Scientist: A tryptophan sits at the heart of this site on the Rothia chemotaxis protein CheA. The target sequence is: MTAENKGFSRRKLLKAGAVGVPTAGLLAFGSTLVTAAPANAISTDGWWGSETSAGFQRFMNAVMGANLVVDGVISSQDAAMQTWCPGIVGGWEWVPYYQATGSPTITYMHKWLGNKATNGKFSPTDIASLQKHYGVSVDGSLDGPSQTIKALQNEINQWV

The starting minibinder is: QELELSEEERRAIREETKRYLAPPPLSEANYKKAKAAAGRVIIAQDDPDIGFELVNIFAEFLEEFKRRYEELARQQ

Folding the sequences together gives this model.
Amino acid sequence: MTAENKGFSRRKLLKAGAVGVPTAGLLAFGSTLVTAAPANAISTDGWWGSETSAGFQRFMNAVMGANLVVDGVISSQDAAMQTWCPGIVGGWEWVPYYQATGSPTITYMHKWLGNKATNGKFSPTDIASLQKHYGVSVDGSLDGPSQTIKALQNEINQWV
Amino acid sequence: QELELSEEERRAIREETKRYLAPPPLSEANYKKAKAAAGRVIIAQDDPDIGFELVNIFAEFLEEFKRRYEELARQQ
Repeated sequence: MTAENKGFSRRKLLKAGAVGVPTAGLLAFGSTLVTAAPANAISTDGWWGSETSAGFQRFMNAVMGANLVVDGVISSQDAAMQTWCPGIVGGWEWVPYYQATGSPTITYMHKWLGNKATNGKFSPTDIASLQKHYGVSVDGSLDGPSQTIKALQNEINQWV
Repeated sequence: QELELSEEERRAIREETKRYLAPPPLSEANYKKAKAAAGRVIIAQDDPDIGFELVNIFAEFLEEFKRRYEELARQQ
């Protein structure tokens, strides 16, 4: 049994000689892997900034195999969506709607939530799906601070 | 990207939106009701591209509504 089998995304995994680490070393490594906060833990305050965008990209890589660049920027999103997401305060590139081409990060969000959209553009439908996923009131808005954003931030911290 | 709606259809939707989303009293509470109603319409769309178009049309109205009630609140 090895504590390092929490998935190959755990770079703290026991490489070079660490694979067969004994129980005492396993407690040192296992305590580091199991009980220590993830190195990439993000704030869980219900405000979406660049830290949350980077965390979400890592989360999509971990659970969807998305292979996203973790740059903390959700690219090419329709600026009109800001009406529905005052809880988003950074980590997004807002453009006029006719220039919005979408983000691979949001394409993976669509897939993760089982939405029909494939265009990589965030919408109230994605917000509603997030709210259903977390069992909170479904109103299609990410207010600030948002219970929905906070729940997402907490889930991200379970995987990064 | 090619839009799903003609200019004529967009104009018609804007006029219908004005009647649907512009409740008489300018207040934060009514802004929130209008925003929620707009969100429900967008979420109900089977075609995501239509939903995307509606985001832009409704945001235009909601931001004007918000601008106006905030101005009114400063006068109180």

How do they meet?

Colleague: Every structure and effect here is a computed prediction, with no binding measurements behind it. The binder has 76 residues, and the target residues we discuss all have higher numbers. Binder Lys35 and Ile42 on helix 2, and Val55, Phe58, Ala59 and Leu62 on helix 3, surround target Trp84.

Scientist: Is the candidate with p.Lys35Asn and p.Ile43Phe predicted to bind worse?

Colleague: Yes, far worse. Binder Lys35 hydrogen-bonds to the backbone of target Thr83 and pairs with Asp143, while binder Ile43 rests against target Pro124 and Ala128. Asparagine is shorter and uncharged, and phenylalanine is bulkier. Either could be responsible, and no reliable bound arrangement emerges.

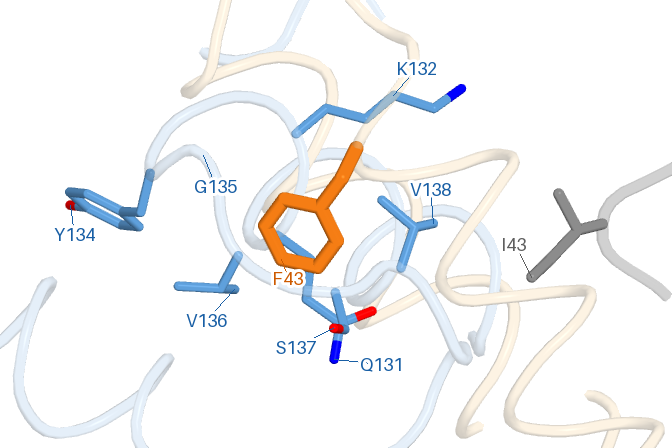
The p.Ile43Phe swap overlaid on the earlier pose with target Gln131, Tyr134 and Val138, showing the old side chain gray, the new one orange and target residues blue. Only one of the repeated predictions is pictured each time, with dashes for its possible hydrogen bonds; only those that persist from model to model count as bonds in the text.

Scientist: Is binding enhanced by p.Leu62Trp?

Colleague: No, predicted binding is greatly diminished. Binder Leu62 lies against target Thr83 and Trp84. The variant cannot be placed with confidence, but an indole may simply be too large for that space.

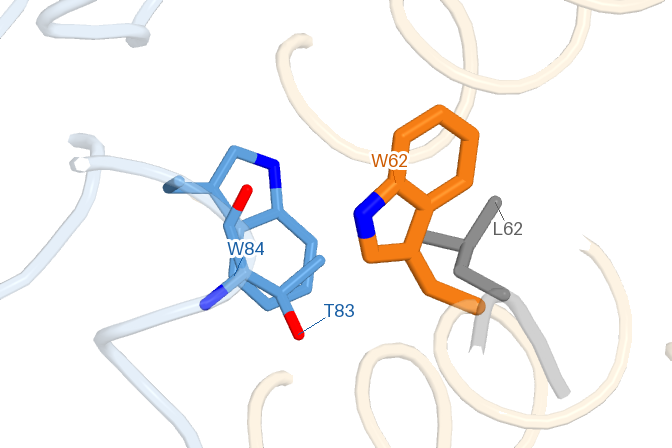
The p.Leu62Trp swap overlaid on the earlier pose, with target Thr83 and Trp84.

Scientist: Should p.Asn56Tyr with p.Ala59Arg go into the affinity-maturation round?

Colleague: No, the pair is predicted to undermine binding severely. On helix 3, Asn56 hydrogen-bonds to target Asp78, and Ala59 tucks against target Ala80 and Trp84. The new contacts are uncertain. Losing that bond or placing a charge on a nonpolar patch could each hurt.

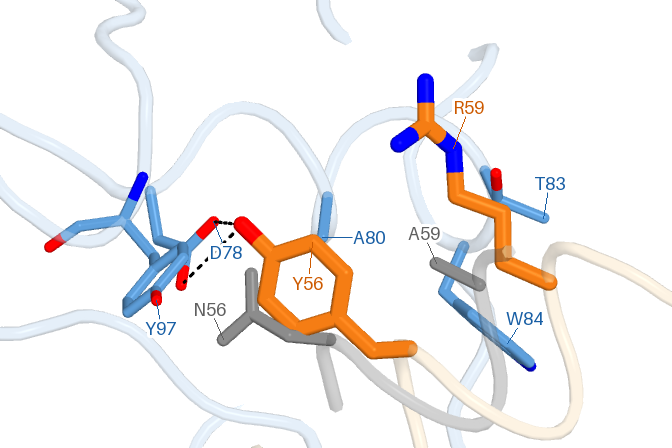
The p.Asn56Tyr and p.Ala59Arg swaps with target Asp78, Ala80, Trp84 and Tyr97.

Scientist: Might p.Tyr31Leu be expected to bind more poorly?

Colleague: Yes, much poorer binding is expected. Tyr31, on helix 2, only grazes target Thr83, and leucine makes no lasting contact. Those contacts don't explain so large a loss.

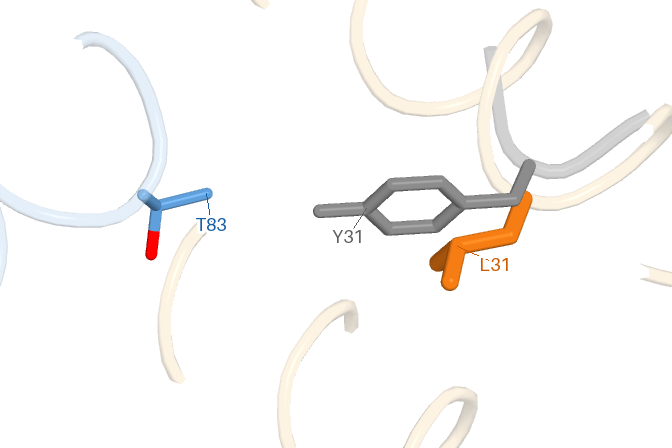
The p.Tyr31Leu swap with target Thr83.

Scientist: Would p.Phe52Tyr with p.Leu62Ala bind any differently from the current lead?

Colleague: Yes, far more weakly in the prediction. Phe52, on helix 3, leans on target Asp78 and Lys121. Tyrosine adds a hydroxyl there, while alanine at 62 removes most of a side chain that meets target Trp84. No dependable pose results, and the two effects cannot be separated.

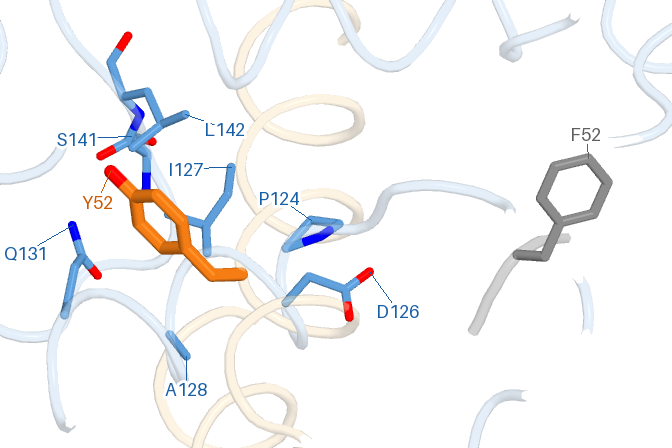
The p.Phe52Tyr swap overlaid on the earlier pose, with target Pro124, Ile127 and Ala128.

Scientist: Judge p.Ile43Pro with p.Asp49Gly: does binding drop?

Colleague: Yes, predicted binding drops steeply. Proline could distort helix 2 where it meets target Pro124. Binder Asp49 has no stable target contact, though glycine might loosen helix 3. Both are inferences, since the variant's placement is unresolved.

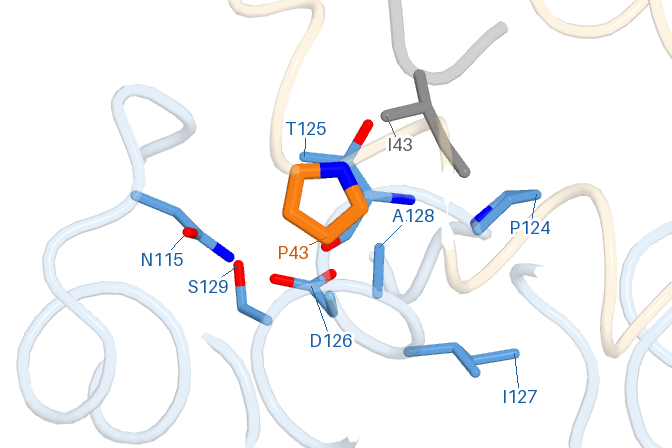
The p.Ile43Pro swap overlaid on the earlier pose, with target Pro124, Thr125 and Ala128.

Scientist: Is p.Ile43Lys going to bind worse?

Colleague: Yes, it is predicted to be far worse. Lysine brings a charge to where isoleucine covers the nonpolar target residues Pro124 and Ala128, and no convincing complex forms. That patch probably prefers a hydrophobic partner. The starting design remains the current lead.

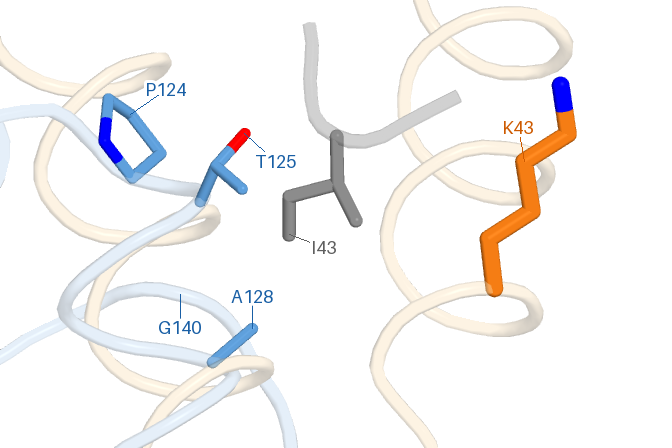
The p.Ile43Lys swap overlaid on the earlier pose, with target Pro124, Thr125 and Ala128.

Scientist: Is binding enhanced by p.Lys35Arg?

Colleague: Yes, predicted binding is greatly enhanced, and this becomes the current lead. Arginine keeps lysine's contacts with target Thr83, Trp84 and Asp143, adding a backbone hydrogen bond with Trp84 and a hydrogen bond to Ser141. Its broad guanidinium group probably helps by engaging several partners at once.

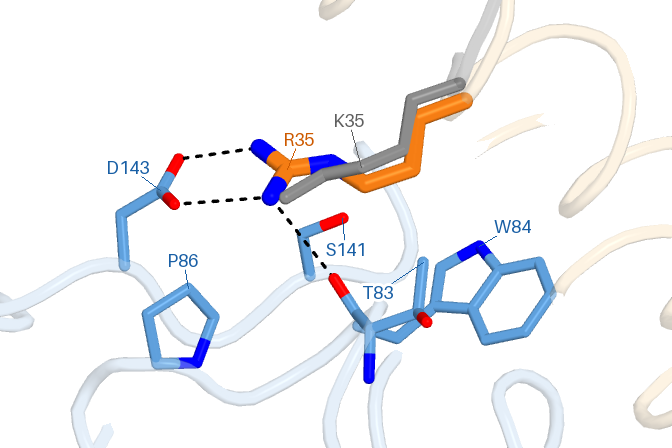
The p.Lys35Arg swap with target Thr83, Trp84, Ser141 and Asp143.

Scientist: Should p.Gly39Ala with p.Phe52Glu go forward for affinity maturation?

Colleague: Yes, the pair boosts modelled binding, and both swaps join the current lead. Binder Glu52 trades contact with target Asp78 for Tyr97 and forms a salt bridge with Lys121. Binder Ala39 brushes target Asp139 and Gly140 as well as Trp84 and Pro124, and may steady helix 2. Neither swap can take sole credit.

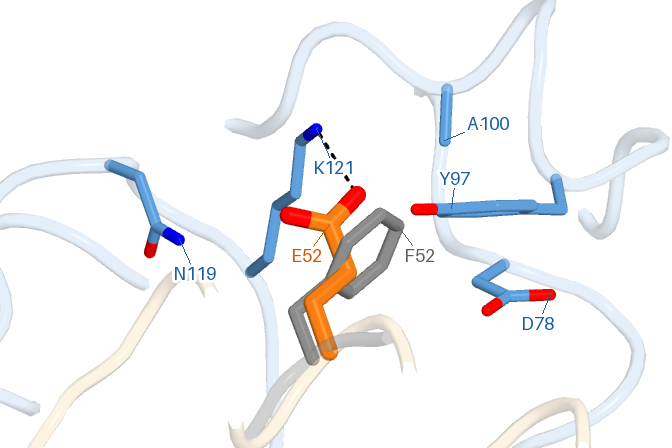
The p.Phe52Glu swap with target Asp78, Tyr97 and Lys121.

Scientist: Might p.Arg35Pro bind more poorly?

Colleague: Yes, far poorer binding is expected. Proline cannot reproduce arginine's hydrogen bonds or its salt bridge to target Asp143, and it may bend helix 2. The binder finds no well-defined position.

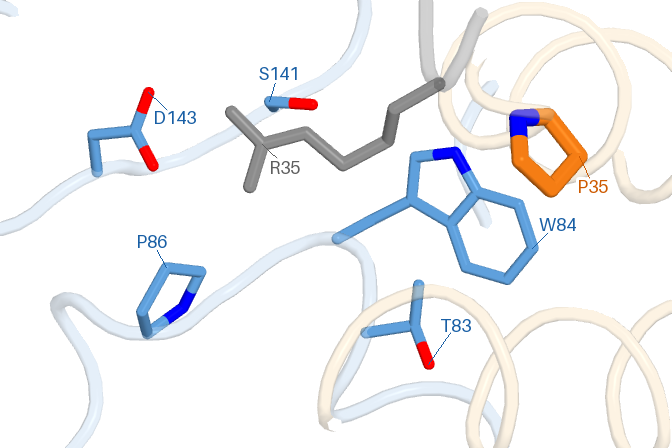
The p.Arg35Pro swap overlaid on the earlier pose, with target Thr83, Trp84 and Asp143.

Scientist: Would p.Arg35Tyr bind any differently from the current lead?

Colleague: Yes, it is predicted to bind much more weakly. Its contacts are unresolved too. Tyrosine fits a helix better than proline does, so the likely shared problem is losing a long, positive side chain near target Thr83 and Asp143.

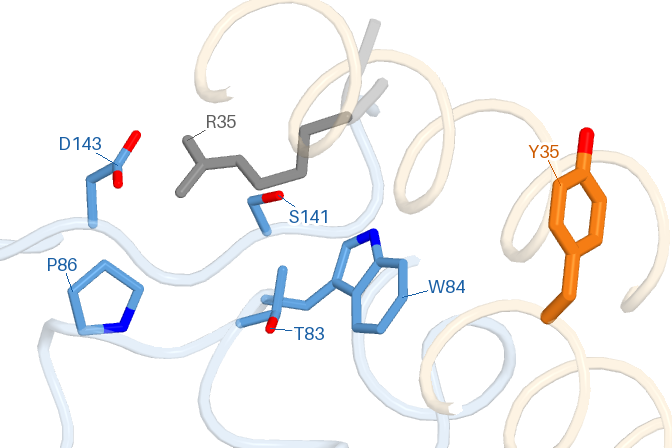
The p.Arg35Tyr swap overlaid on the earlier pose, with target Thr83, Ser141 and Asp143.

Scientist: Judge p.Ala39Thr, p.Ile42Phe and p.Asn56Leu together: does binding drop?

Colleague: Yes, computed binding drops. Binder Thr39 gains a hydrogen bond to target Trp84, but Phe42 leaves that tryptophan, lying against target Ser123 and Pro124. Binder Leu56 keeps target Tyr97 but cannot hydrogen-bond to Asp78. Binder Arg35 also loses its backbone bond with Trp84, and Ile43 slips off target Pro124. Together, the losses seem to outweigh the gains.

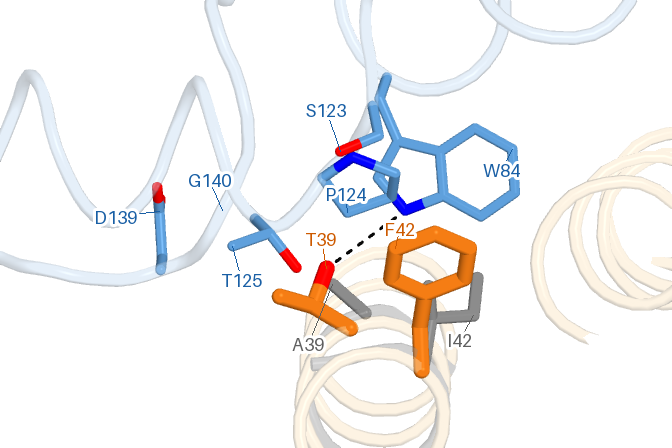
The p.Ala39Thr and p.Ile42Phe swaps with target Trp84, Ser123, Pro124 and Gly140.

Scientist: Is the candidate with p.Ala36Ser and p.Phe58Ser going to bind worse?

Colleague: Yes, far worse, by prediction. Ala36 on helix 2 only skims target Asp139, whereas binder Phe58 presses against target Trp84. Losing the ring is a plausible cause, but there are two swaps and no trustworthy pose.

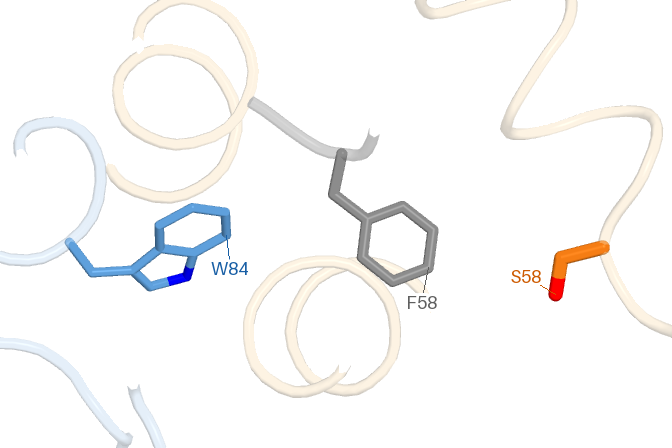
The p.Phe58Ser swap overlaid on the earlier pose, with target Trp84.

Scientist: Does p.Phe58Gly alone enhance binding?

Colleague: No, modelled binding is sharply diminished. Glycine leaves no side chain to meet target Trp84 and may weaken helix 3. The complex is uncertain, but this single swap suggests position 58 needs nonpolar bulk.

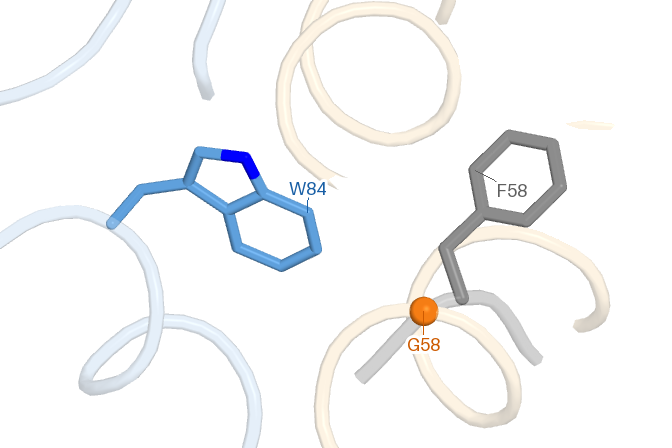
The p.Phe58Gly swap overlaid on the earlier pose, with target Trp84.

Scientist: Should p.Pro23Ser, p.Pro24Leu and p.Glu52Met go into the maturation round?

Colleague: Yes, they are predicted to boost binding, and all three enter the current lead. Binder Met52 gives up the salt bridge and lies along target Asp78 and Lys121, perhaps suiting that mixed-charge surface by being neutral and flexible. Positions 23, in helix 1, and 24, in the following loop, have no persistent target contact before or after. Elsewhere, binder Leu3 meets target Tyr97, Ala39 settles on target Pro124, and Asp49 hydrogen-bonds to target Asn119. The credit belongs to the set.

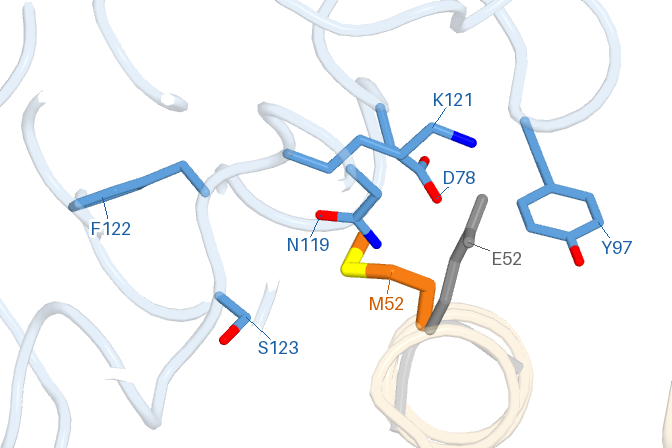
The p.Glu52Met swap with target Asp78, Tyr97, Asn119 and Lys121.

Scientist: Might p.Ala59Tyr be expected to bind more poorly?

Colleague: No, similar binding is expected, and the current lead stays. Tyrosine touches target Ala80 and Trp84 as alanine does, so there seems to be room. Binder Leu3, Ala39 and Met52 lose some packing, which may offset any benefit.

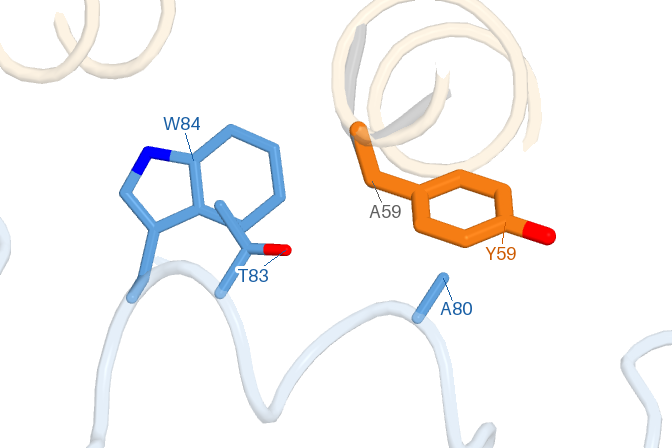
The p.Ala59Tyr swap with target Ala80, Thr83 and Trp84.

Scientist: Would p.Arg35Lys, p.Asp46Glu and p.Phe58Ile together change binding?

Colleague: No, predicted binding is essentially no different, so they are not kept. Binder Lys35 holds the backbone bonds with target Thr83 and Trp84 but loses Ser141 and Asp143. In a binder loop, Glu46 keeps aspartate's salt bridge to target Lys116 without the backbone bond, and Ile58 still meets target Trp84. Given arginine's earlier advantage, the other swaps may compensate, but the contacts don't show how.

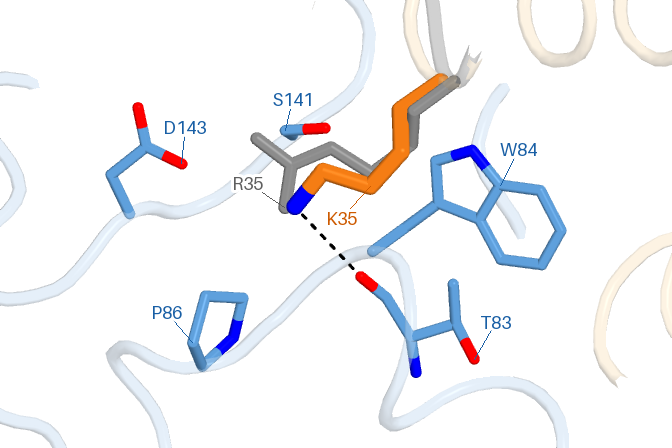
The p.Arg35Lys swap with target Thr83, Trp84, Ser141 and Asp143.

Scientist: Judge p.Lys32Glu: does binding drop?

Colleague: No, predicted binding holds steady, and the swap is left out. Lys32 on helix 2 has only a glancing contact with target Asp143, which glutamate gives up. Binder Ala39 and Ile43 lose some packing, and Arg35 loses its bond to target Ser141, suggesting that bond is dispensable.

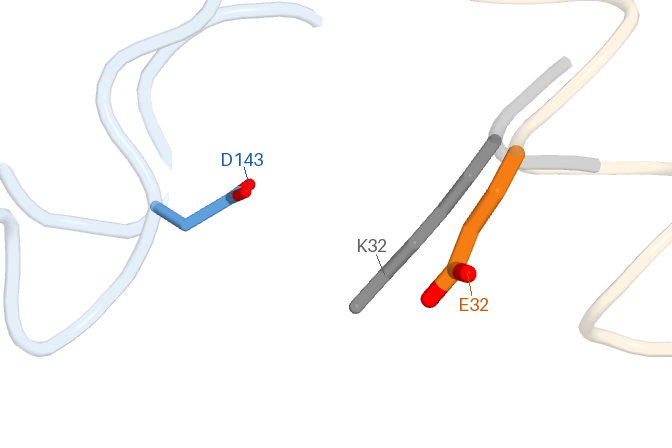
The p.Lys32Glu swap with target Asp143.

Scientist: Which design ranks highest overall?

Colleague: The one carrying p.Pro23Ser, p.Pro24Leu, p.Lys35Arg, p.Gly39Ala and p.Phe52Met. It is predicted to bind far better than the start, with a confidently modelled interface. Its sequence is: QELELSEEERRAIREETKRYLASLPLSEANYKKARAAAARVIIAQDDPDIGMELVNIFAEFLEEFKRRYEELARQQ

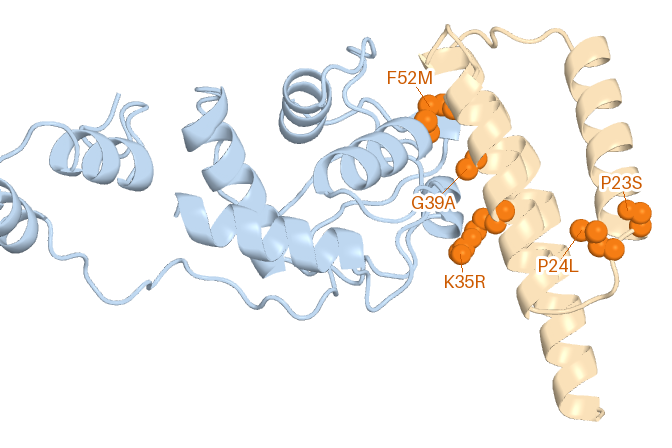
The whole final complex, with the target pale blue, the binder pale orange and side chains that differ from the start as orange spheres.

Scientist: So what does this target want from a binder?

Colleague: The predictions favor a nonpolar cradle for target Trp84, built from binder Ile42, Val55, Phe58, Ala59 and Leu62, with Ala39 and Ile43 against target Pro124. Beside it they favor arginine at binder position 35, reaching the backbone of target Thr83 and the charge of Asp143. Around the rim, the best design sets Met52 against target Asp78 and Lys121, while binder Asp46, Asp49, Asn56 and Glu63 make polar links to target Lys116, Asn119, Asp78 and Thr83, respectively.

On the binder, the predictions tolerate glutamate at 32, tyrosine at 59 and, alongside other swaps, isoleucine at 58. They favor keeping Tyr31, and avoiding proline or tyrosine at 35, lysine at 43, tryptophan at 62 and the loss of nonpolar bulk at 58.